Tuning a nanobody against a Dam-replacing protein HTH domain-containing protein

The starting design is a nanobody (VHH) that sits against a loop of the target, a Dam-replacing protein HTH domain-containing protein, with CDR3 reaching toward the neighboring helices. All structures and binding outcomes here are computed, and none has been measured.

Target sequence: MSIEEAIIRVFKNKPNKIFAVQEIYSDFEEYYDLSDYQRQLDSNHPQPRFHHEIRSVLAKLEHDGIIIRIGRNERKLAKNT

Starting nanobody: QVQLVESGGGLVQAGGSLRLSCAASGYNLDLYDVGWFRQAPGKEREGVAAMDSGSKLTLYADSVKGRFTISRDKGKNTVYLQMDSLKPEDTATYYCAAIDEGPWAEPKVHWGQGTQVTVSS

In silico complex, binder last:
Amino acid sequence: MSIEEAIIRVFKNKPNKIFAVQEIYSDFEEYYDLSDYQRQLDSNHPQPRFHHEIRSVLAKLEHDGIIIRIGRNERKLAKNT
Amino acid sequence: QVQLVESGGGLVQAGGSLRLSCAASGYNLDLYDVGWFRQAPGKEREGVAAMDSGSKLTLYADSVKGRFTISRDKGKNTVYLQMDSLKPEDTATYYCAAIDEGPWAEPKVHWGQGTQVTVSS
């Protein structure tokens, strides 16, 4: 039920899909129950707080080889899963 | 290089209205999440309003809900903040921001230079 686990579920539910980051934000809510604080406007980004949290996890998953970057704003599940 | 230029600030009496504009060059703002922030002297910067690239999600700070409205004009590369029922507490420098969503954990946020809003009692 961590943010990381929920993001991994987003990718694994559609394992061949190339996701735009905005699609990850939307699909994530199907697996994670966001708090009111996480839905609030961030202090340093023109986005909800949870969008920044998701991007931090996407960077970690990419570094760990779990997902790959396809384009500027696109990610997919790495095939060696 | 992205450049954001705010305008529309000024002096207004409490209860009054102002409309801020943010014109962009170097980016098509229709493709990016955008927002307005403010900072009063001696205080931390705070988010005021934001709108996603699809214009489906709008967010407001609790202190401005029902009084401020963010919007964008597709094709003019401009974002607006309509500020109604202004209070002295709204006095601040207002900044436009747009996020460059790269593959990094720390995306680049492009900031304008700011426009001053002063609300007299």

Numbering is sequential along each chain, not by an antibody scheme. The binder's Phe37, Ala50, Leu57, Leu59, Ile99 and Val109 cradle the target loop from Leu41 to Pro48. Binder Asp33 and Glu101 hydrogen bond to target Gln47, and binder Asp100 forms a salt bridge with target Arg72. Below, mutated residues are always the binder's, and the partners they touch are the target's.

1. The first design changes aspartate 33 to glycine, glycine 102 to asparagine and proline 103 to glycine. Asp33 bonds to Gln47, while the other two only graze Arg72 and, for Pro103, Arg69. It comes out ahead in the prediction and becomes the working design. The Asp33 bond is gone, but Asn102 hydrogen bonds to Asn73 and binder Trp104 meets Arg69. A more flexible CDR3 may be settling into a better fit.

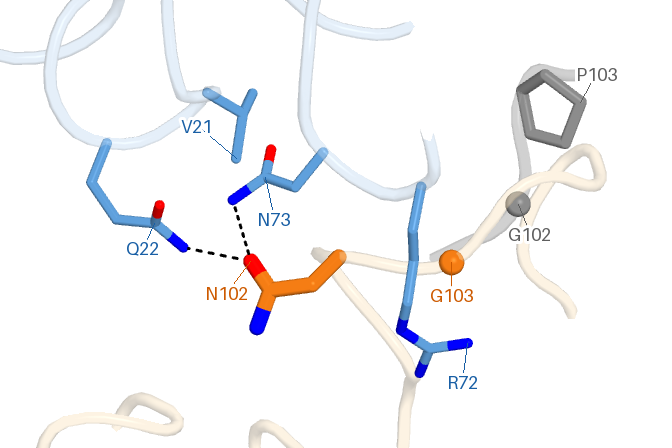
Glycine 102 to asparagine and proline 103 to glycine near target Arg72 and Asn73, with the old binder overlaid on the new pose (old side chains gray, new ones orange, target blue). Only one of the repeated predictions is pictured each time, with dashes for its possible hydrogen bonds; the text counts only contacts that most of the models share.

2. Next are tyrosine 27 to leucine, alanine 97 to tyrosine and alanine 105 to proline. Only Ala97 reaches the target, brushing Pro46. The result is a large predicted loss, with no reliable placement of the binder. Tyrosine may be too bulky at 97.

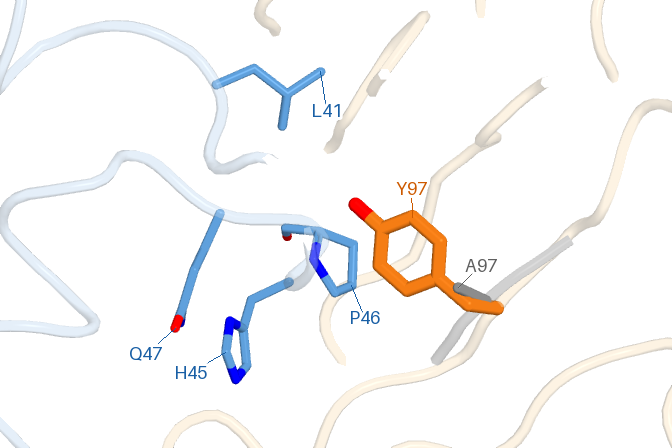
Alanine 97 to tyrosine, overlaid on the earlier pose, beside target His45, Pro46 and Gln47.

3. This design takes leucine 31 to lysine and aspartate 100 to glutamine. Leu31 grazes Arg72, the salt bridge partner of Asp100. The prediction is essentially unchanged, so the working design stays. Neither new residue holds a contact, and binder Trp104 trades Arg69 for Val21, Ile24 and Leu58. The salt bridge looks dispensable.

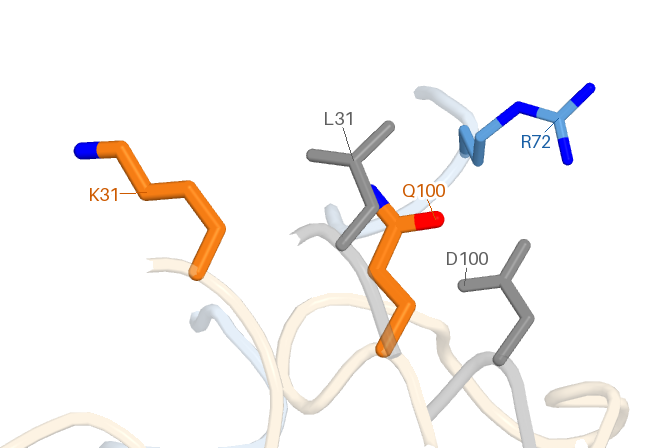
Aspartate 100 to glutamine and leucine 31 to lysine, with target Arg72.

4. Here leucine 59 goes to histidine, alanine 97 to valine and asparagine 102 to tyrosine. Leu59 lies against Leu41 and Pro48, Ala97 brushes Pro46, and Asn102 bonds to Asn73. The modelled interface deteriorates. Val97 presses on Pro46 and Tyr102 on Arg72 and Asn73, but the hydrogen bond disappears and His59 keeps only Pro48. Those losses may outweigh the added bulk.

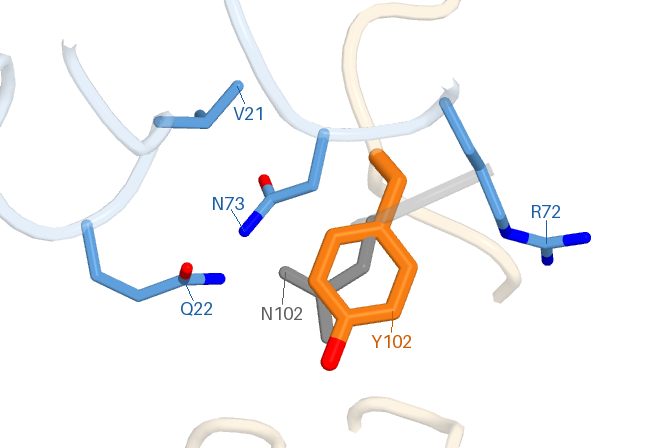
Asparagine 102 to tyrosine near target Arg72 and Asn73.

5. The mutations are lysine 56 to glycine, tryptophan 104 to phenylalanine and valine 109 to threonine. Lys56 has no steady partner, Trp104 rests on Arg69, and Val109 covers His45 and Pro46. Predicted binding falls sharply, and the pose becomes uncertain. A more polar residue at 109 could contribute, but the cause is unresolved.

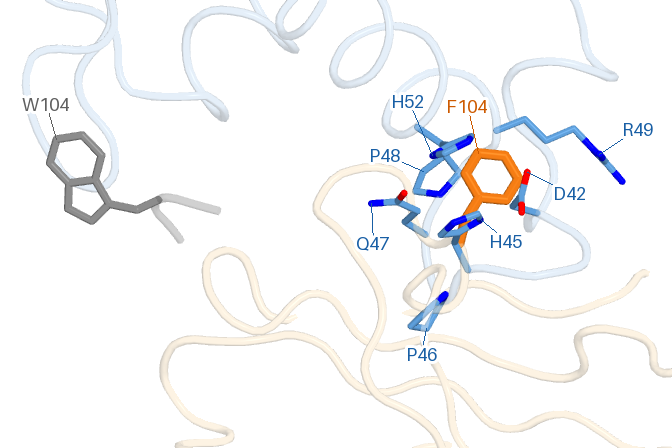
Tryptophan 104 to phenylalanine, overlaid on the earlier pose, with target His45, Pro46, Gln47 and His52.

6. Now alanine 50 becomes glycine, glycine 103 valine and tryptophan 104 leucine. Ala50 sits against Leu41 and Pro46, Gly103 is free, and Trp104 touches Arg69. This comes out behind in the prediction. Leu104 finds Arg55, Leu58, Ala59 and Arg75, but binder Pro107 leaves Arg55, Val103 merely skims it, and Gly50 hardly reaches the target loop. The missing methyl at 50 plausibly loosens the fit.

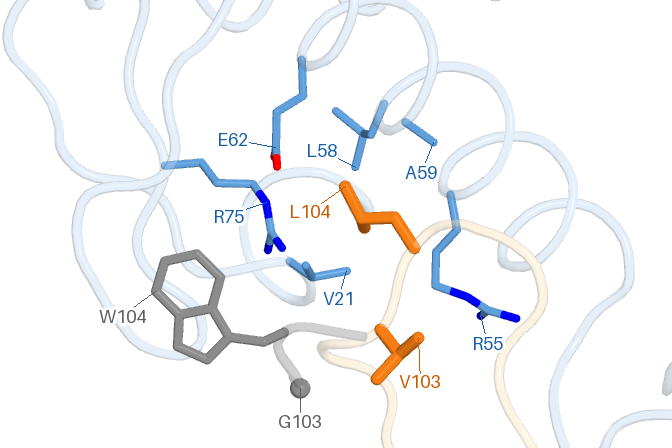
Tryptophan 104 to leucine and glycine 103 to valine near target Arg55, Leu58 and Arg75, with the old binder overlaid on the new pose.

7. This one changes glutamate 101 to serine and tryptophan 104 to glutamine. In the working design Glu101 only skims Val21, Tyr25, Gln47 and Arg55, while Trp104 lies on Arg69. It is a predicted tie and is not kept. Ser101 is also loosely engaged, and Gln104 makes a backbone hydrogen bond to Arg55. Neither original side chain seems essential.

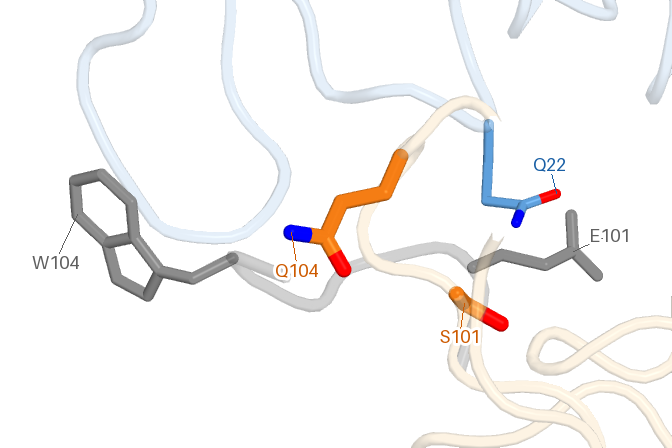
Tryptophan 104 to glutamine and glutamate 101 to serine with target Gln22, the old binder overlaid on the new pose.

8. Tryptophan 104 to tyrosine comes with alanine 105 to proline. Trp104 contacts Arg69, and Ala105 has no regular partner. The prediction holds level, and the working design stands. Tyr104 spreads over Arg69, Gly71 and Arg72, apparently an adequate substitute, while Pro105 brushes Arg69.

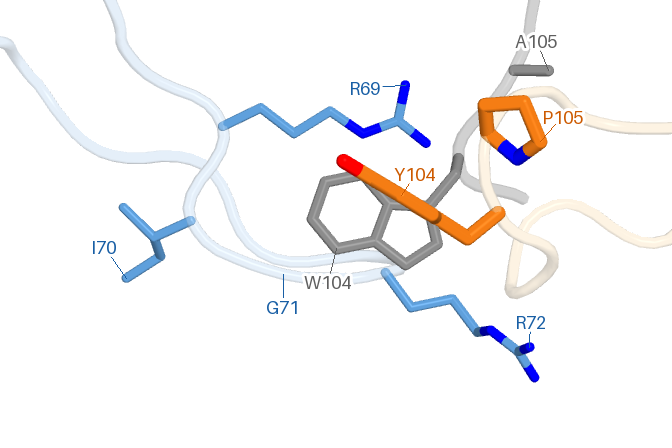
Tryptophan 104 to tyrosine and alanine 105 to proline beside target Arg69, Gly71 and Arg72.

9. The design combines serine 53 to asparagine, leucine 59 to phenylalanine and isoleucine 99 to aspartate. Ser53 grazes Gln22, Leu59 covers Leu41 and Pro48, and Ile99 covers His45 and Pro46. Predicted binding is about the same, so nothing carries forward. Asn53 stays peripheral, Phe59 adds His51, and Asp99 gives up His45 but pairs with Arg55. Binder Leu57, Asp100 and Pro107 lose contacts, which may cancel the gains.

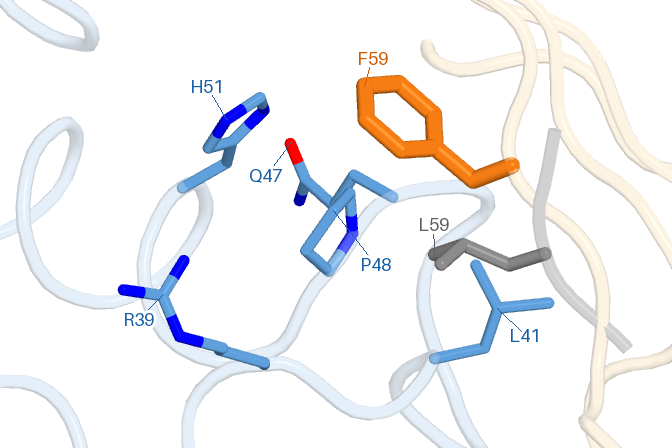
Leucine 59 to phenylalanine among target Leu41, Pro48 and His51.

10. Next come aspartate 52 to isoleucine, isoleucine 99 to asparagine and alanine 105 to proline. Only Ile99 has steady partners, His45 and Pro46. The set is predicted to impair binding. Ile52 gains Gln47 and Pro48, and Pro105 skims Arg55 and Ala59. Asn99 loses His45 without the salt bridge aspartate offered, which may explain the difference.

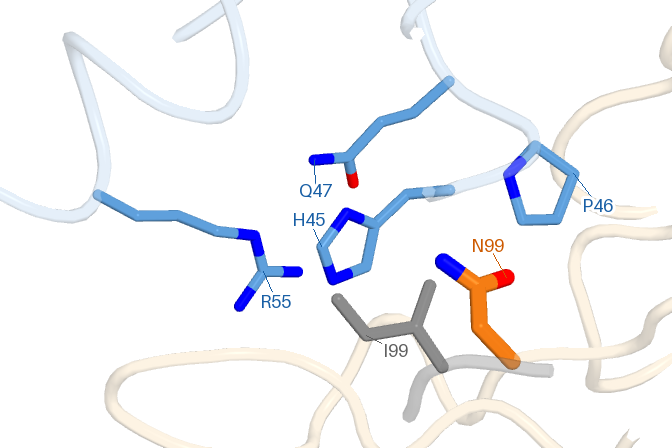
Isoleucine 99 to asparagine near target His45, Pro46 and Arg55.

11. Here alanine 98, which grazes Pro46, goes to valine, and aspartate 100, paired with Arg72, goes to glycine. The outcome is a predicted loss. Val98 adds no real contact and Gly100 makes none. Since design 3 tolerates losing the salt bridge, backbone flexibility or crowding at 98 is the likelier cause.

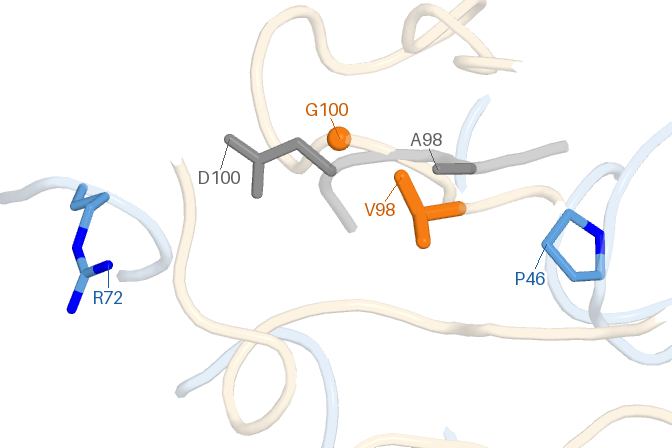
Aspartate 100 to glycine and alanine 98 to valine, with target Pro46 and Arg72.

12. This design pairs alanine 50 to asparagine with glycine 103 to valine. Ala50 fits against Leu41 and Pro46, while Gly103 has no lasting contact. It falls far behind in the prediction, without a dependable pose. Design 6 stays docked with Val103, so suspicion falls on a larger, polar residue in the nonpolar spot at 50.

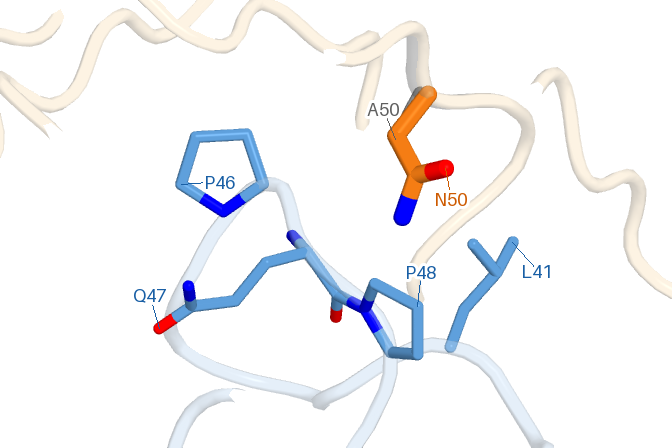
Alanine 50 to asparagine beside target Leu41 and Pro46.

13. The mutations are alanine 50 to arginine, leucine 59 to methionine and glycine 103 to arginine. Ala50 and Leu59 share Leu41 and touch Pro46 and Pro48 respectively, while Gly103 is unengaged. The modelled interface deteriorates badly, leaving the binder's position unclear. Arg50 probably cannot fit, and added positive charge may suit this arginine-rich surface poorly.

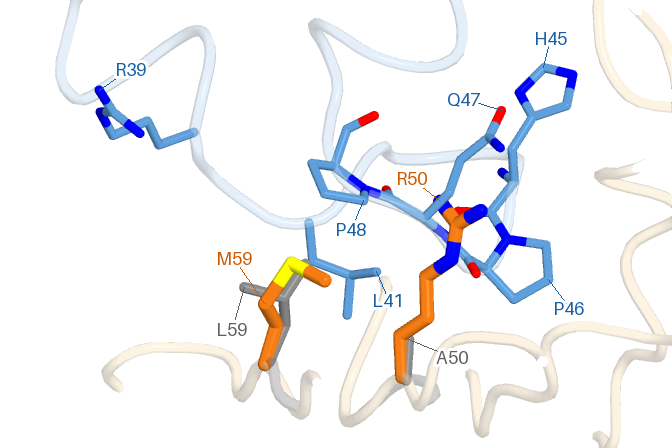
Alanine 50 to arginine and leucine 59 to methionine, overlaid on the earlier pose, near target Leu41, Pro46 and Pro48.

14. Now tyrosine 27 becomes phenylalanine, leucine 57 phenylalanine and alanine 97 aspartate. Tyr27 has no steady contact, Leu57 leans on Pro48, and Ala97 brushes Pro46. A steep predicted loss follows, with no trustworthy pose. Burying a charge near Pro46 is one possible reason.

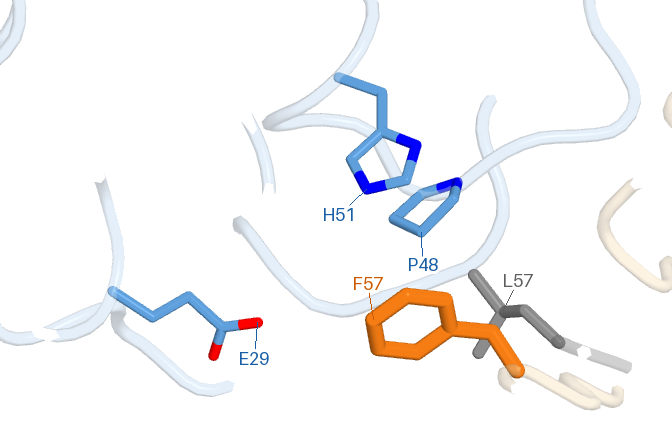
Leucine 57 to phenylalanine with target Glu29, Pro48 and His51.

15. This design changes glutamate 101 to aspartate and alanine 105 to arginine. Glu101 lightly touches Val21, Tyr25, Gln47 and Arg55, and Ala105 has no fixed partner. The modelled interface improves, making this the working design. Asp101 hydrogen bonds to Tyr25 and Gln47, makes a backbone bond with Gln22, and forms a salt bridge with Arg55. Arg105 adds a backbone bond to Arg55 and lies against Ser56. The shorter acid seems to fit this polar pocket better, though the two mutations share the credit.

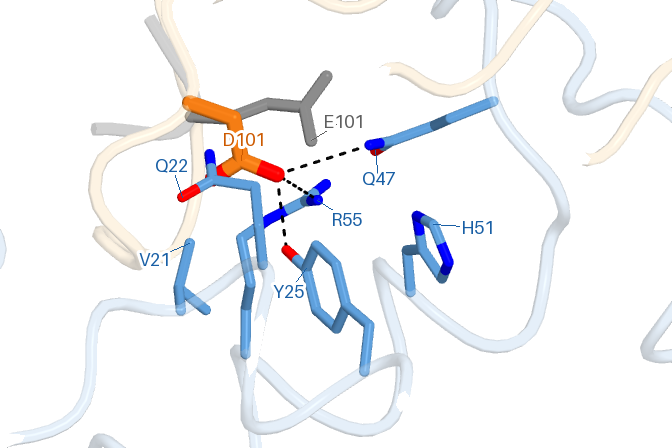
Glutamate 101 to aspartate among target Gln22, Tyr25, Gln47 and Arg55.

16. Next are glycine 33 to aspartate, alanine 97 to threonine and aspartate 100 to tyrosine. Gly33 and Ala97 graze Pro46, and Asp100 pairs with Arg72. This gives a predicted gain and becomes the working design. Asp33 recovers its bond to Gln47, Tyr100 lies against Arg72, Thr97 still just brushes Pro46, and binder Glu106 bonds to His52. Firmer anchoring of Gln47 and an aromatic ring against arginine could both help.

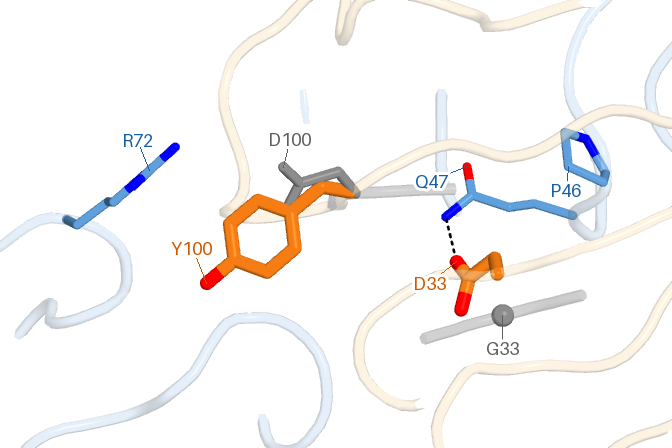
Glycine 33 to aspartate and aspartate 100 to tyrosine, with target Pro46, Gln47 and Arg72.

17. Here leucine 59 goes to isoleucine, asparagine 102 to serine and glycine 103 to arginine. Leu59 covers Leu41, Gln47 and Pro48, Asn102 touches Asn73, and both Asn102 and Gly103 make backbone bonds with Arg75. The design comes out far behind in the prediction. Ile59 swaps Gln47 for Gln40, Arg103 meets Arg69, and the Arg75 bonds vanish. Binder Asp101 also loses its bonds to Gln22 and Gln47, suggesting that CDR3 has been pulled out of position.

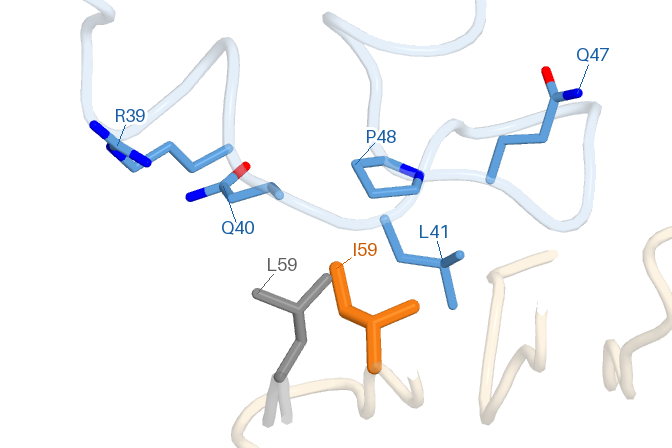
Leucine 59 to isoleucine near target Gln40, Leu41, Gln47 and Pro48.

18. Tryptophan 104 to aspartate is paired with arginine 105 to proline. Both old residues make backbone bonds with Arg55, and Trp104 rests on Arg69. The pair is predicted to impair binding. Asp104 keeps its backbone bond and forms a salt bridge with Arg69, while Pro105 touches Ala59 but loses the Arg55 bond. Proline lacks a backbone NH, which may matter now that this position is engaged.

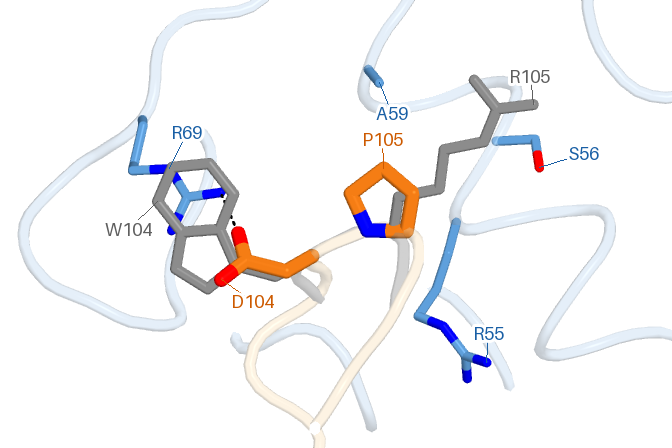
Arginine 105 to proline and tryptophan 104 to aspartate beside target Arg55, Ala59 and Arg69.

19. This design takes serine 53 to threonine, isoleucine 99 to lysine and valine 109 to isoleucine. Ser53 grazes Gln22, Ile99 covers His45, Pro46 and Gln47, and Val109 skims Asn44 and His45. The predicted loss is large. Thr53 loses touch and Ile109 settles on His45. Lys99 bonds to Gln47 but brings positive charge close to Arg55, and binder Asp33 loses Gln47. Repulsion and competition for Gln47 are the likely problems.

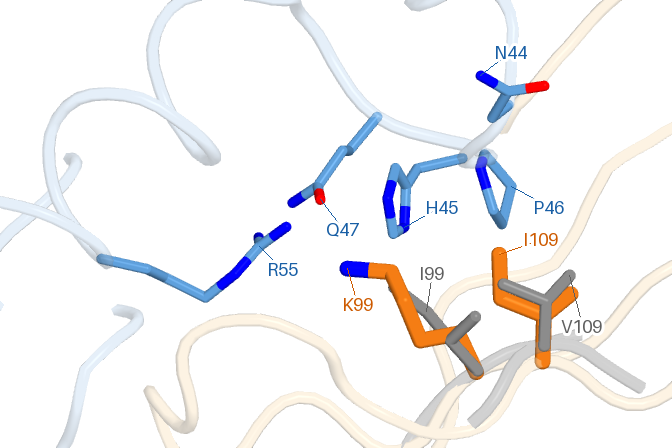
Isoleucine 99 to lysine and valine 109 to isoleucine near target His45, Gln47 and Arg55.

Design 16 is the best overall, far ahead of the start in the prediction and with a confidently modelled interface. It carries Thr97, Tyr100, Asp101, Asn102, Gly103 and Arg105, with Asp33 restored.

Final nanobody: QVQLVESGGGLVQAGGSLRLSCAASGYNLDLYDVGWFRQAPGKEREGVAAMDSGSKLTLYADSVKGRFTISRDKGKNTVYLQMDSLKPEDTATYYCTAIYDNGWREPKVHWGQGTQVTVSS

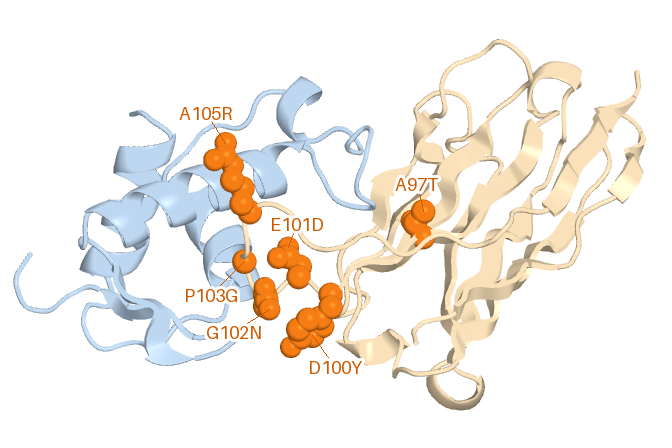
The final complex, with the target pale blue, the binder pale orange and side chains that differ from the start as orange spheres.

The predictions favor a snug, largely nonpolar cradle for the target's Leu41 to Pro48 loop, built from binder Phe37, Ala50, Leu57, Leu59 and Ile99, with a small, uncharged residue at 97. They also favor a polar network, with binder Asp33 on target Gln47 and binder Asp101 among target Gln22, Tyr25, Gln47 and Arg55. Binder Tyr100 and Trp104 lie against target Arg72 and Arg69, although 104 tolerates some substitutes. Binder residues 102 to 105 make backbone bonds with target Arg75 and Arg55, with glycine preferred at 103.

Every mutation came in a group, so the warnings are inferences. The predictions argue against replacing binder Ala50, adding a ring or charge at 97, placing lysine at 99 near target Arg55, enlarging 103, or putting proline at 105 once it bonds to the target.